# Editing a minibinder against a glucose PTS IIA component

A loop methionine, the first of an adjacent pair, offers its flexible, nonpolar side chain to two helices of an 88-residue minibinder. It belongs to the target, the glucose-subfamily IIA component of the phosphotransferase system (PTS) from Bacillales.

Target sequence: MGFLSKLFGKKEEQVQELVLNSYMKGKVVDITEVPDPVFAQKMMGDGFAIIPEEGKLVSPVAGEIIQVFPTKHAFGIKSGEVEILIHVGLETVAMKGEGFDVAVSAGDRVEVGQTLLTYDLELVKEKAKDIITPCVVTNMDAVANIEVLKLNETVDFLQEVAKVKLK

Starting binder: DEERRRFAELLREYLRERYRRTTNPFQRRILRYFIRRLEEFMDSGDDPDLMGVPAIRLVEYLRSFFPDFEDDDALSRELFELYERVRQ

Co-folded model of the target and the binder:
Amino acid sequence: MGFLSKLFGKKEEQVQELVLNSYMKGKVVDITEVPDPVFAQKMMGDGFAIIPEEGKLVSPVAGEIIQVFPTKHAFGIKSGEVEILIHVGLETVAMKGEGFDVAVSAGDRVEVGQTLLTYDLELVKEKAKDIITPCVVTNMDAVANIEVLKLNETVDFLQEVAKVKLK
Amino acid sequence: DEERRRFAELLREYLRERYRRTTNPFQRRILRYFIRRLEEFMDSGDDPDLMGVPAIRLVEYLRSFFPDFEDDDALSRELFELYERVRQ
């Protein structure tokens, strides 16, 4: 990384940008379209959401699992200085983990695309408010902006969906 | 209205107290974010429906994040009693 990186790295000044990859197969939508004012008004942070096609959540980044919520519906991930919350469905806290099979624990290191959760998507459709799954950066003080690259597109796993530029 | 503004003020005080007590840097960061967002809503003025609705949802999400969010202290109890009155 040393000498050659400096010669060719004029376009890469240190790690100031984090790519968020698709954490689900499905349609990428603007965070403001989430039918829950807390997400749509960015009270938990800025980001985007995916309307999933199947009940599988993977990590959008390489990093550390910093929380698996007790009801298994939400995950905190830290990658560098960026902290991310992924909230599976809406009002899924009331399901108390039914149908959710968690593959990670707090403290685990994860890679992009590593499975965090498999769950019963049909059960969420039946019992929760919505299957739409927001992904937000919770420490916006560290962030200059977030650019969503694949808005209104249907994505598979491991596709670049957004870029988080650090301050 | 007046009750929703009072709820927002109590929630801010509760979140600040939890922020001071927790030793988990993560919980501190998330609490700091919620405090800042709540203060932004409070500073935006006289939209009590907006302030009430987001604040109620924040409590629900905090309860799922912190299993002991409704702990025994008097402020916590007062907050959730007021929450029950304004959640309709």

This methionine is the target's Met43, and its neighbor is Met44. The binder's second and third helices cover the pair and extend toward the target's acidic Asp36, Glu83 and Asp141.

All structures and outcomes here are computational predictions, not experimental measurements. Each variant is compared with the parent sequence, meaning the best design so far.

## Y61R

The binder's Tyr61, in helix 3, hydrogen-bonds to the target's Asp36 and rests against Val38, Phe39 and His87. With arginine here, the variant scores below the parent sequence, and its placement on the target is uncertain. Arginine could pair with aspartate, but it may suit the nonpolar surroundings poorly.

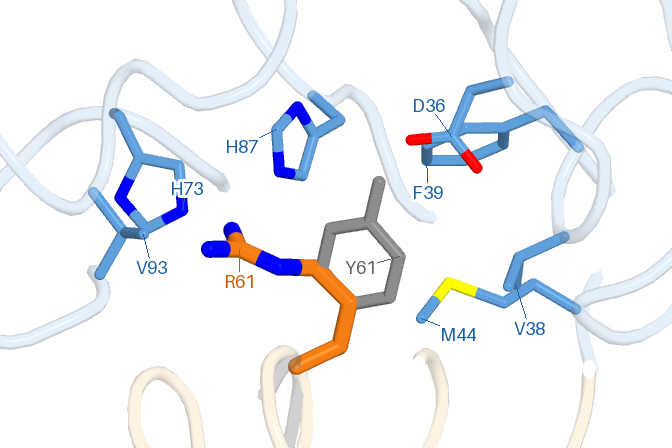
Y61R overlaid on the parent's pose, with the old side chain gray, the new one orange, and target residues including Asp36, Phe39 and His87 blue. Only one of the repeated predictions is pictured each time, with dashes for its possible hydrogen bonds; some don't hold up in repeat predictions, and the text doesn't count them.

## F26W/P54I

In the binder, Phe26 of helix 2 touches the target's Ile66 and Gln67, while Pro54 of helix 3 touches its Met43. Computed binding goes up, and both edits are carried forward. Trp26 additionally reaches the target's Phe69, Glu83 and Leu85, and Ile54 adds its Gln41. The larger ring plausibly covers more surface, and removing proline may steady the helix, but neither edit can be credited alone.

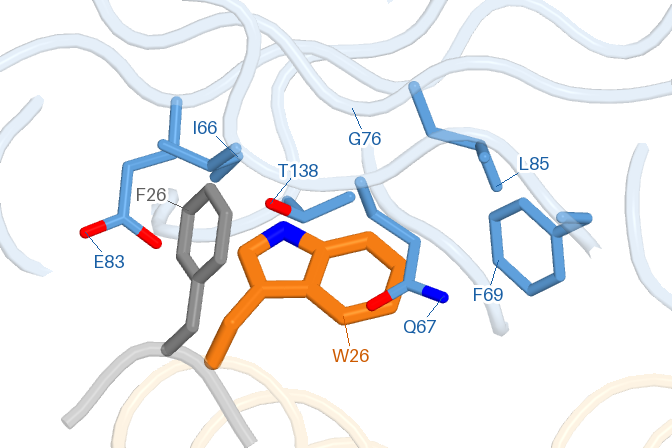
F26W beside the target's Ile66, Gln67, Phe69, Glu83 and Leu85.

## R29M/F34L/L38A/F65Y

Along binder helix 2, Arg29 forms a salt bridge with the target's Glu83, Phe34 meets its Met44, and Leu38 grazes its Met43. In helix 3, Phe65 lies against the target's Met44, Phe69 and Leu85. The variant comes out far behind in the prediction, with no reliable bound arrangement. Losing the salt bridge, shrinking nonpolar side chains or burying a hydroxyl could each contribute.

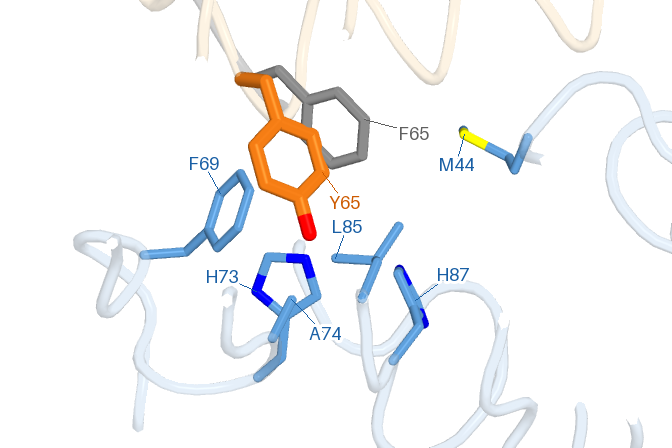
F65Y overlaid on the parent's pose, near the target's Met44, Phe69 and Leu85.

## Y61I

The binder's Tyr61 now touches the target's Met44 as well as Asp36, Val38, Phe39 and His87. Isoleucine underperforms in silico. It retains only Val38 and Met44, suggesting that in this parent sequence the ring's reach or its hydrogen bond to Asp36 is useful.

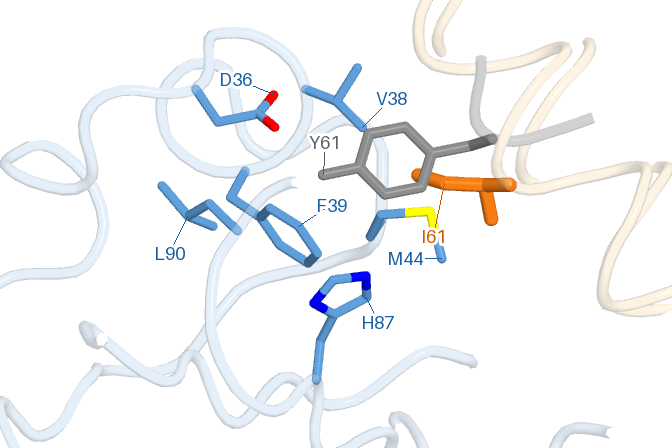
Y61I among the target's Asp36, Val38, Phe39, Met44 and His87.

## I30M/R37N/L38Y/I54P

The binder's Ile30 contacts the target's Thr138. Its Arg37, Ile54 and, faintly, Leu38 meet the target's Met43, with Ile54 also reaching Gln41. Computed binding is essentially unchanged, so the parent sequence stays. Asn37, Tyr38 and Pro54 all touch the target's Met43, while Met30 makes little contact. Small gains and losses may cancel.

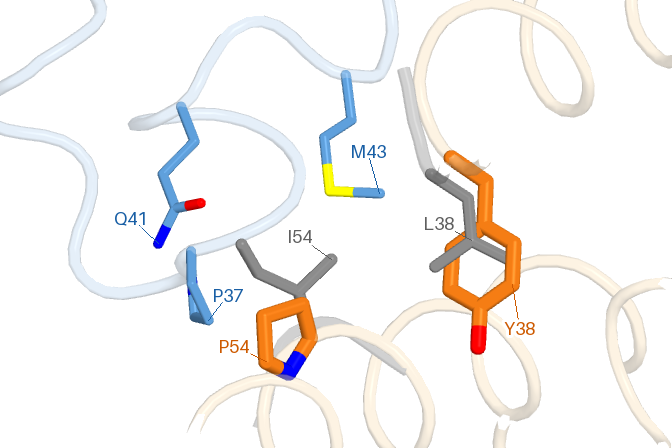
I54P and L38Y around the target's Pro37, Gln41 and Met43.

## I54T

Threonine replaces the binder's Ile54, which lies against the target's Gln41 and Met43. The variant scores about level with the parent sequence. Thr54 keeps Met43 and trades Gln41 for the target's Pro37, so this position appears tolerant of a smaller, more polar side chain.

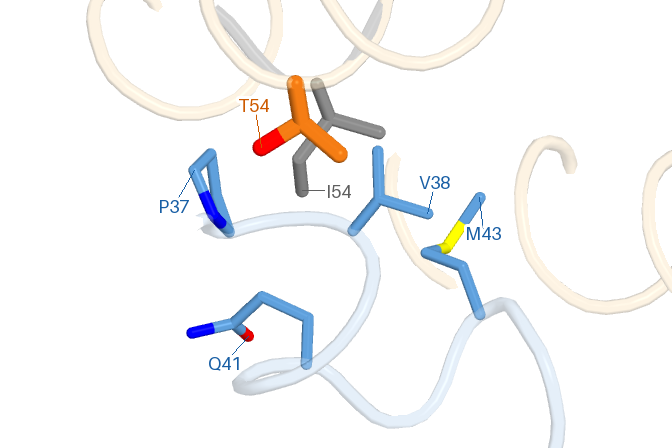
I54T next to the target's Pro37, Val38, Gln41 and Met43.

## F65L

The binder's Phe65 spans the target's Met44, Phe69 and Leu85. Changing it to leucine makes little difference to the prediction. Leu65 holds on to Phe69 alone, which suggests that a smaller nonpolar group is sufficient here.

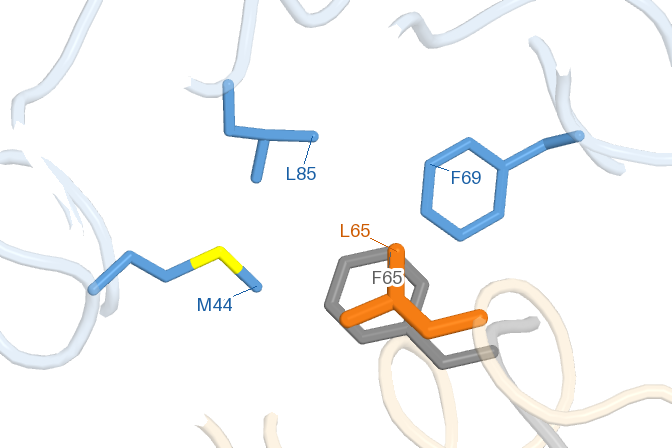
F65L facing the target's Met44, Phe69 and Leu85.

## R32Y

Arg32, in binder helix 2, only brushes the target's Asp141. Tyrosine is neither favored nor disfavored by the calculation. It makes the same marginal contact, probably because the position lies at the rim of the interface.

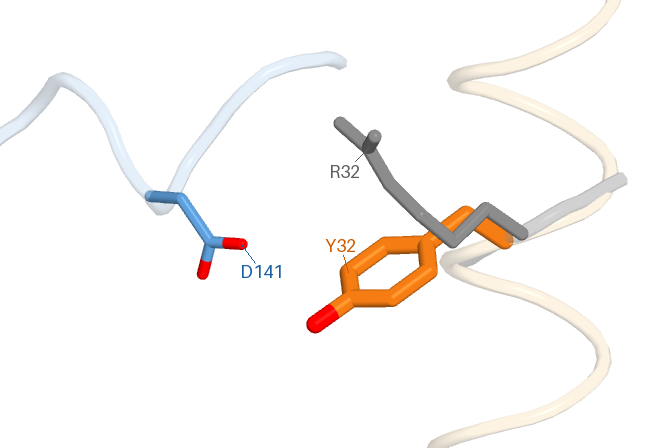
R32Y near the target's Asp141.

## R57G/Y61I

Arg57, in binder helix 3, forms salt bridges with the target's Asp36 and Glu91 and leans on Pro37 and Val38. One turn along, Tyr61 also bonds to Asp36. Computed binding goes down when both are replaced. Gly57 scarcely reaches the target, and Ile61 meets its Val38, Phe39 and Met44. The lost polar bonds are a likely cost, although Y61I alone also falls behind, leaving glycine's share unclear.

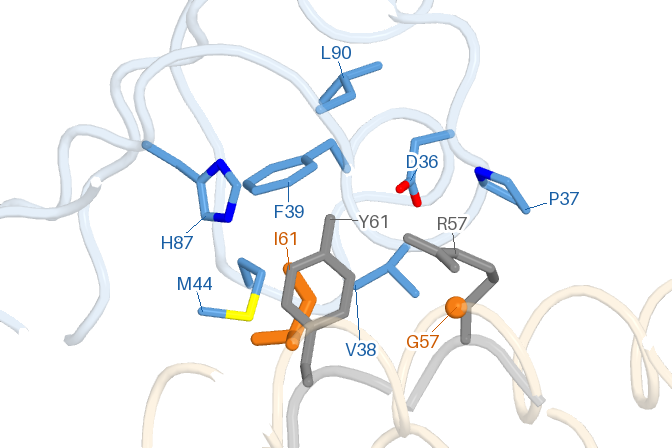
Y61I and R57G with the target's Asp36, Val38, Phe39 and Met44.

## R57E/Y61F

These edits reverse the charge of the binder's Arg57 and remove the hydroxyl of Tyr61, both partners of the target's Asp36. The pair is disfavored by the calculation, which finds no dependable binding position. Repulsion from the target's Asp36 and Glu91 may contribute in this parent sequence, but there are no trustworthy contacts to confirm it.

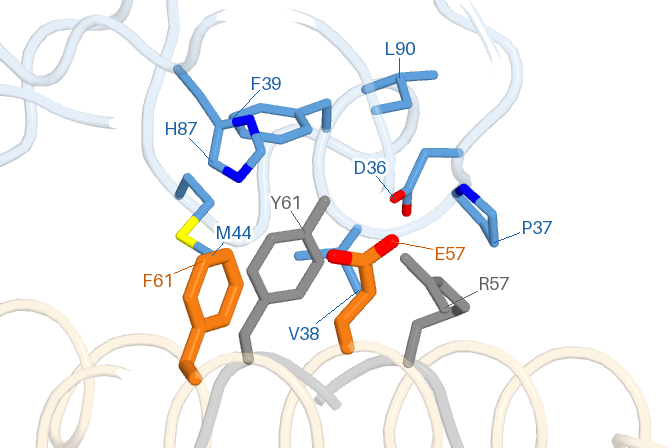
Y61F and R57E overlaid on the parent's pose, by the target's Asp36, Val38 and Phe39.

## Y33F/R36H

In binder helix 2, Tyr33 covers the target's Met43, Met44, Gly45 and Met140, and Arg36 pairs with its Asp141. The prediction is roughly a tie. Phe33 preserves the ring's contacts, while His36 has no lasting partner. Neither the hydroxyl nor this salt bridge seems essential.

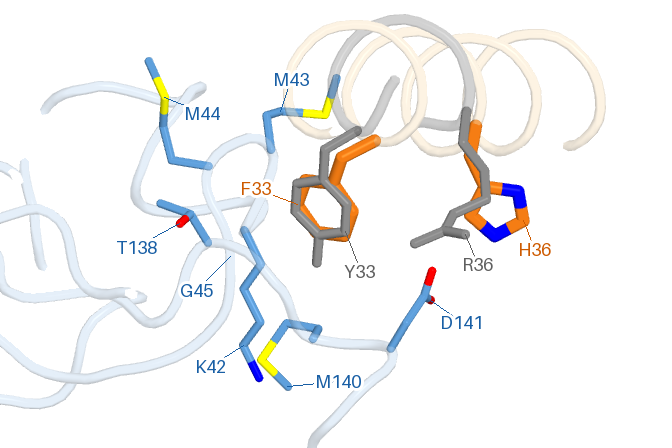
Y33F and R36H alongside the target's Met43, Met44, Met140 and Asp141.

## S64G

Ser64, late in binder helix 3, hydrogen-bonds to the target's His73 and touches Val93. Glycine outperforms it in silico and enters the parent sequence. Gly64 merely skims the target's Phe69 and Pro70, so the contacts do not explain the gain. Removing the side chain might let the helix end settle more comfortably.

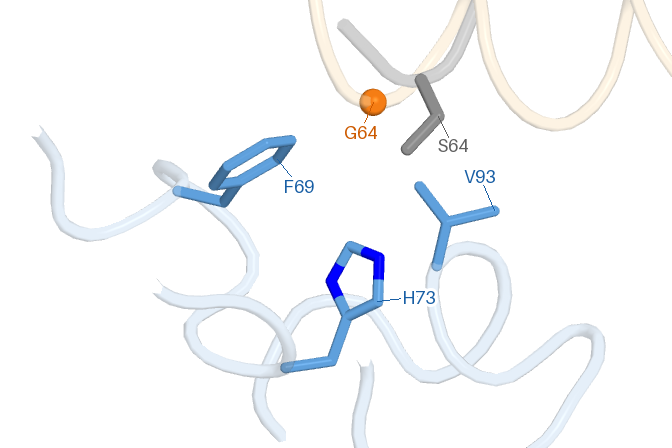
S64G close to the target's Phe69, His73 and Val93.

## F34M

The binder's Phe34 presses against the target's Met44. With methionine in its place, computed binding goes up sharply, and the edit is kept. Met34 has the same partner. Elsewhere, the binder's Ile54 gains contact with the target's Gln41, and its Pro67 loses the target's Pro70. These shifts hardly account for so large an effect, but a flexible chain may fit against Met44 better than a rigid ring.

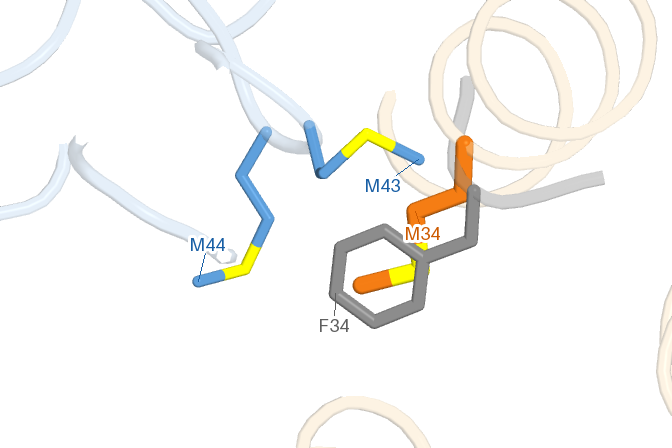
F34M opposite the target's Met43 and Met44.

## R29F/M34S/F41M/Y61K

The binder's Arg29, Met34, Phe41 and Tyr61 engage the target's Glu83, Met44, Gln41 and the patch around Asp36, respectively. This variant scores far below the parent sequence. Ser34 bonds to the backbone of the target's Met43 and Lys61 forms a salt bridge with its Asp36, but both lose Met44. Phe29 cannot keep the salt bridge to Glu83. The new polar bonds apparently fail to repay the combined losses.

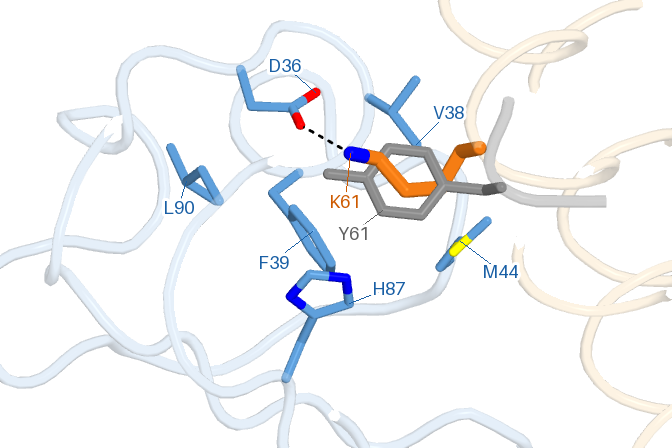
Y61K amid the target's Asp36, Val38, Phe39 and Met44.

## Y33A/R57E/L58S/Y61F

The binder's Tyr33 covers the target's methionine pair, and Leu58 touches its Val38 and Met43. Arg57 and Tyr61 both bond to the target's Asp36. The variant comes out about even in the prediction and is not kept.

Ala33 still touches the target's Met44, Ser58 makes little contact, and Glu57 sits near like charges. Phe61 now lies against the target's Met44, Phe69, Leu85 and His87. New hydrogen bonds from the binder's Gln27 to the target's Gln67, and between the backbones of binder Met34 and target Met43, may compensate. The earlier cost of R57E/Y61F thus seems to depend on the surrounding sequence.

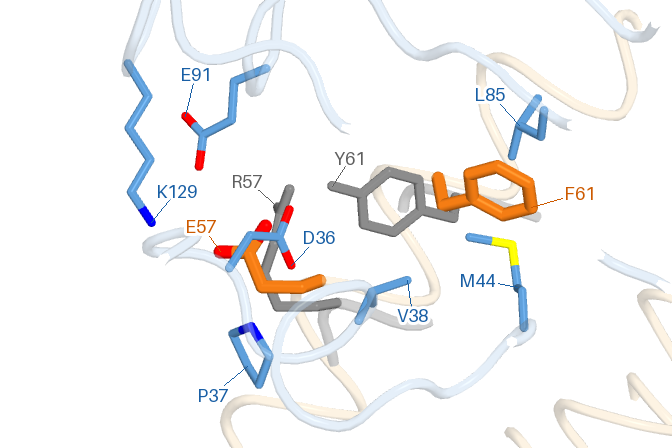
Y61F and R57E with the target's Asp36, Met44, Leu85 and Glu91.

## Y19S/E60D/Y61I/F65M

The binder's Tyr19, in helix 1, and Glu60, in helix 3, have no persistent target contact. Tyr61 occupies the patch between the target's Asp36 and Met44, and Phe65 meets its Met44, Phe69 and Leu85. The variant comes out ahead in the prediction, and all four edits are kept.

Asp60 reaches the target's Val93, and Ile61 retains its Met44. Met65 touches the target's Phe69 and makes a backbone hydrogen bond to Gln67, which also gains a bond from the binder's Gln27. Y61I alone underperforms in an earlier parent sequence, so its companions or the intervening edits may offset its cost.

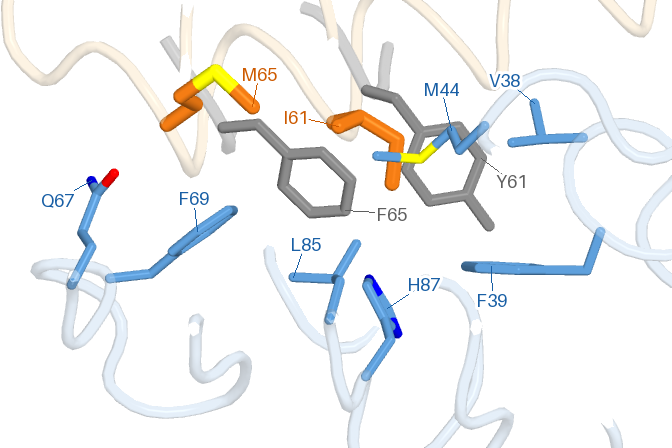
Y61I and F65M beside the target's Met44, Gln67 and Phe69.

## The resulting design

The best design overall carries Y19S/F26W/F34M/P54I/E60D/Y61I/S64G/F65M. It scores far above the starting binder, and its interface is predicted with confidence.

Final sequence: DEERRRFAELLREYLRERSRRTTNPWQRRILRYMIRRLEEFMDSGDDPDLMGVIAIRLVDILRGMFPDFEDDDALSRELFELYERVRQ

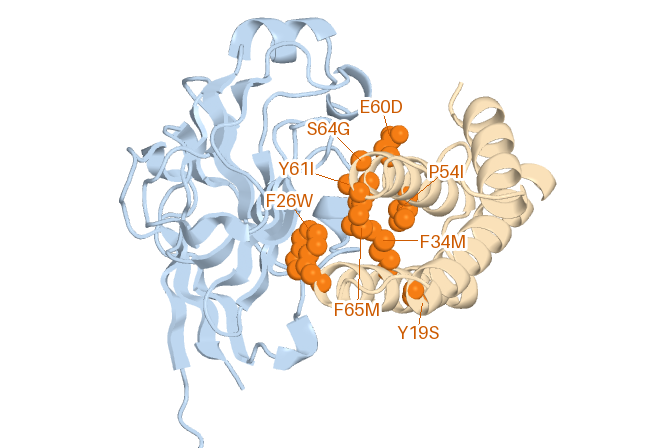
The whole final complex, with the target pale blue, the binder pale orange and side chains that differ from the start as orange spheres.

## What this target wants from a binder

The predictions favor nonpolar cover for the target's Met43 and Met44, supplied chiefly by binder positions 33, 34, 54, 58 and 61. Methionine at 34 has the clearest support, with a large gain from a single edit. Position 33 accepts either tyrosine or phenylalanine, and 54 tolerates threonine.

Over the target's strands, the favored designs place tryptophan at binder position 26 and retain Arg29 opposite the target's Glu83, though neither is tested alone. Late in helix 3, the calculation prefers glycine to serine at 64 and accepts phenylalanine, leucine or methionine at 65, against the target's Phe69. Arginine at 57 complements the target's Asp36 and Glu91, whereas binder positions 32 and 36 appear less demanding.

The predictions generally disfavor trading nonpolar contact for polar bonds: variants with arginine or lysine at 61, or serine at 34, all fall behind. Replacing Tyr61 or Arg57 is risky, and escapes a predicted penalty only in combinations that gain contacts elsewhere, so such edits need reassessing whenever the parent sequence changes.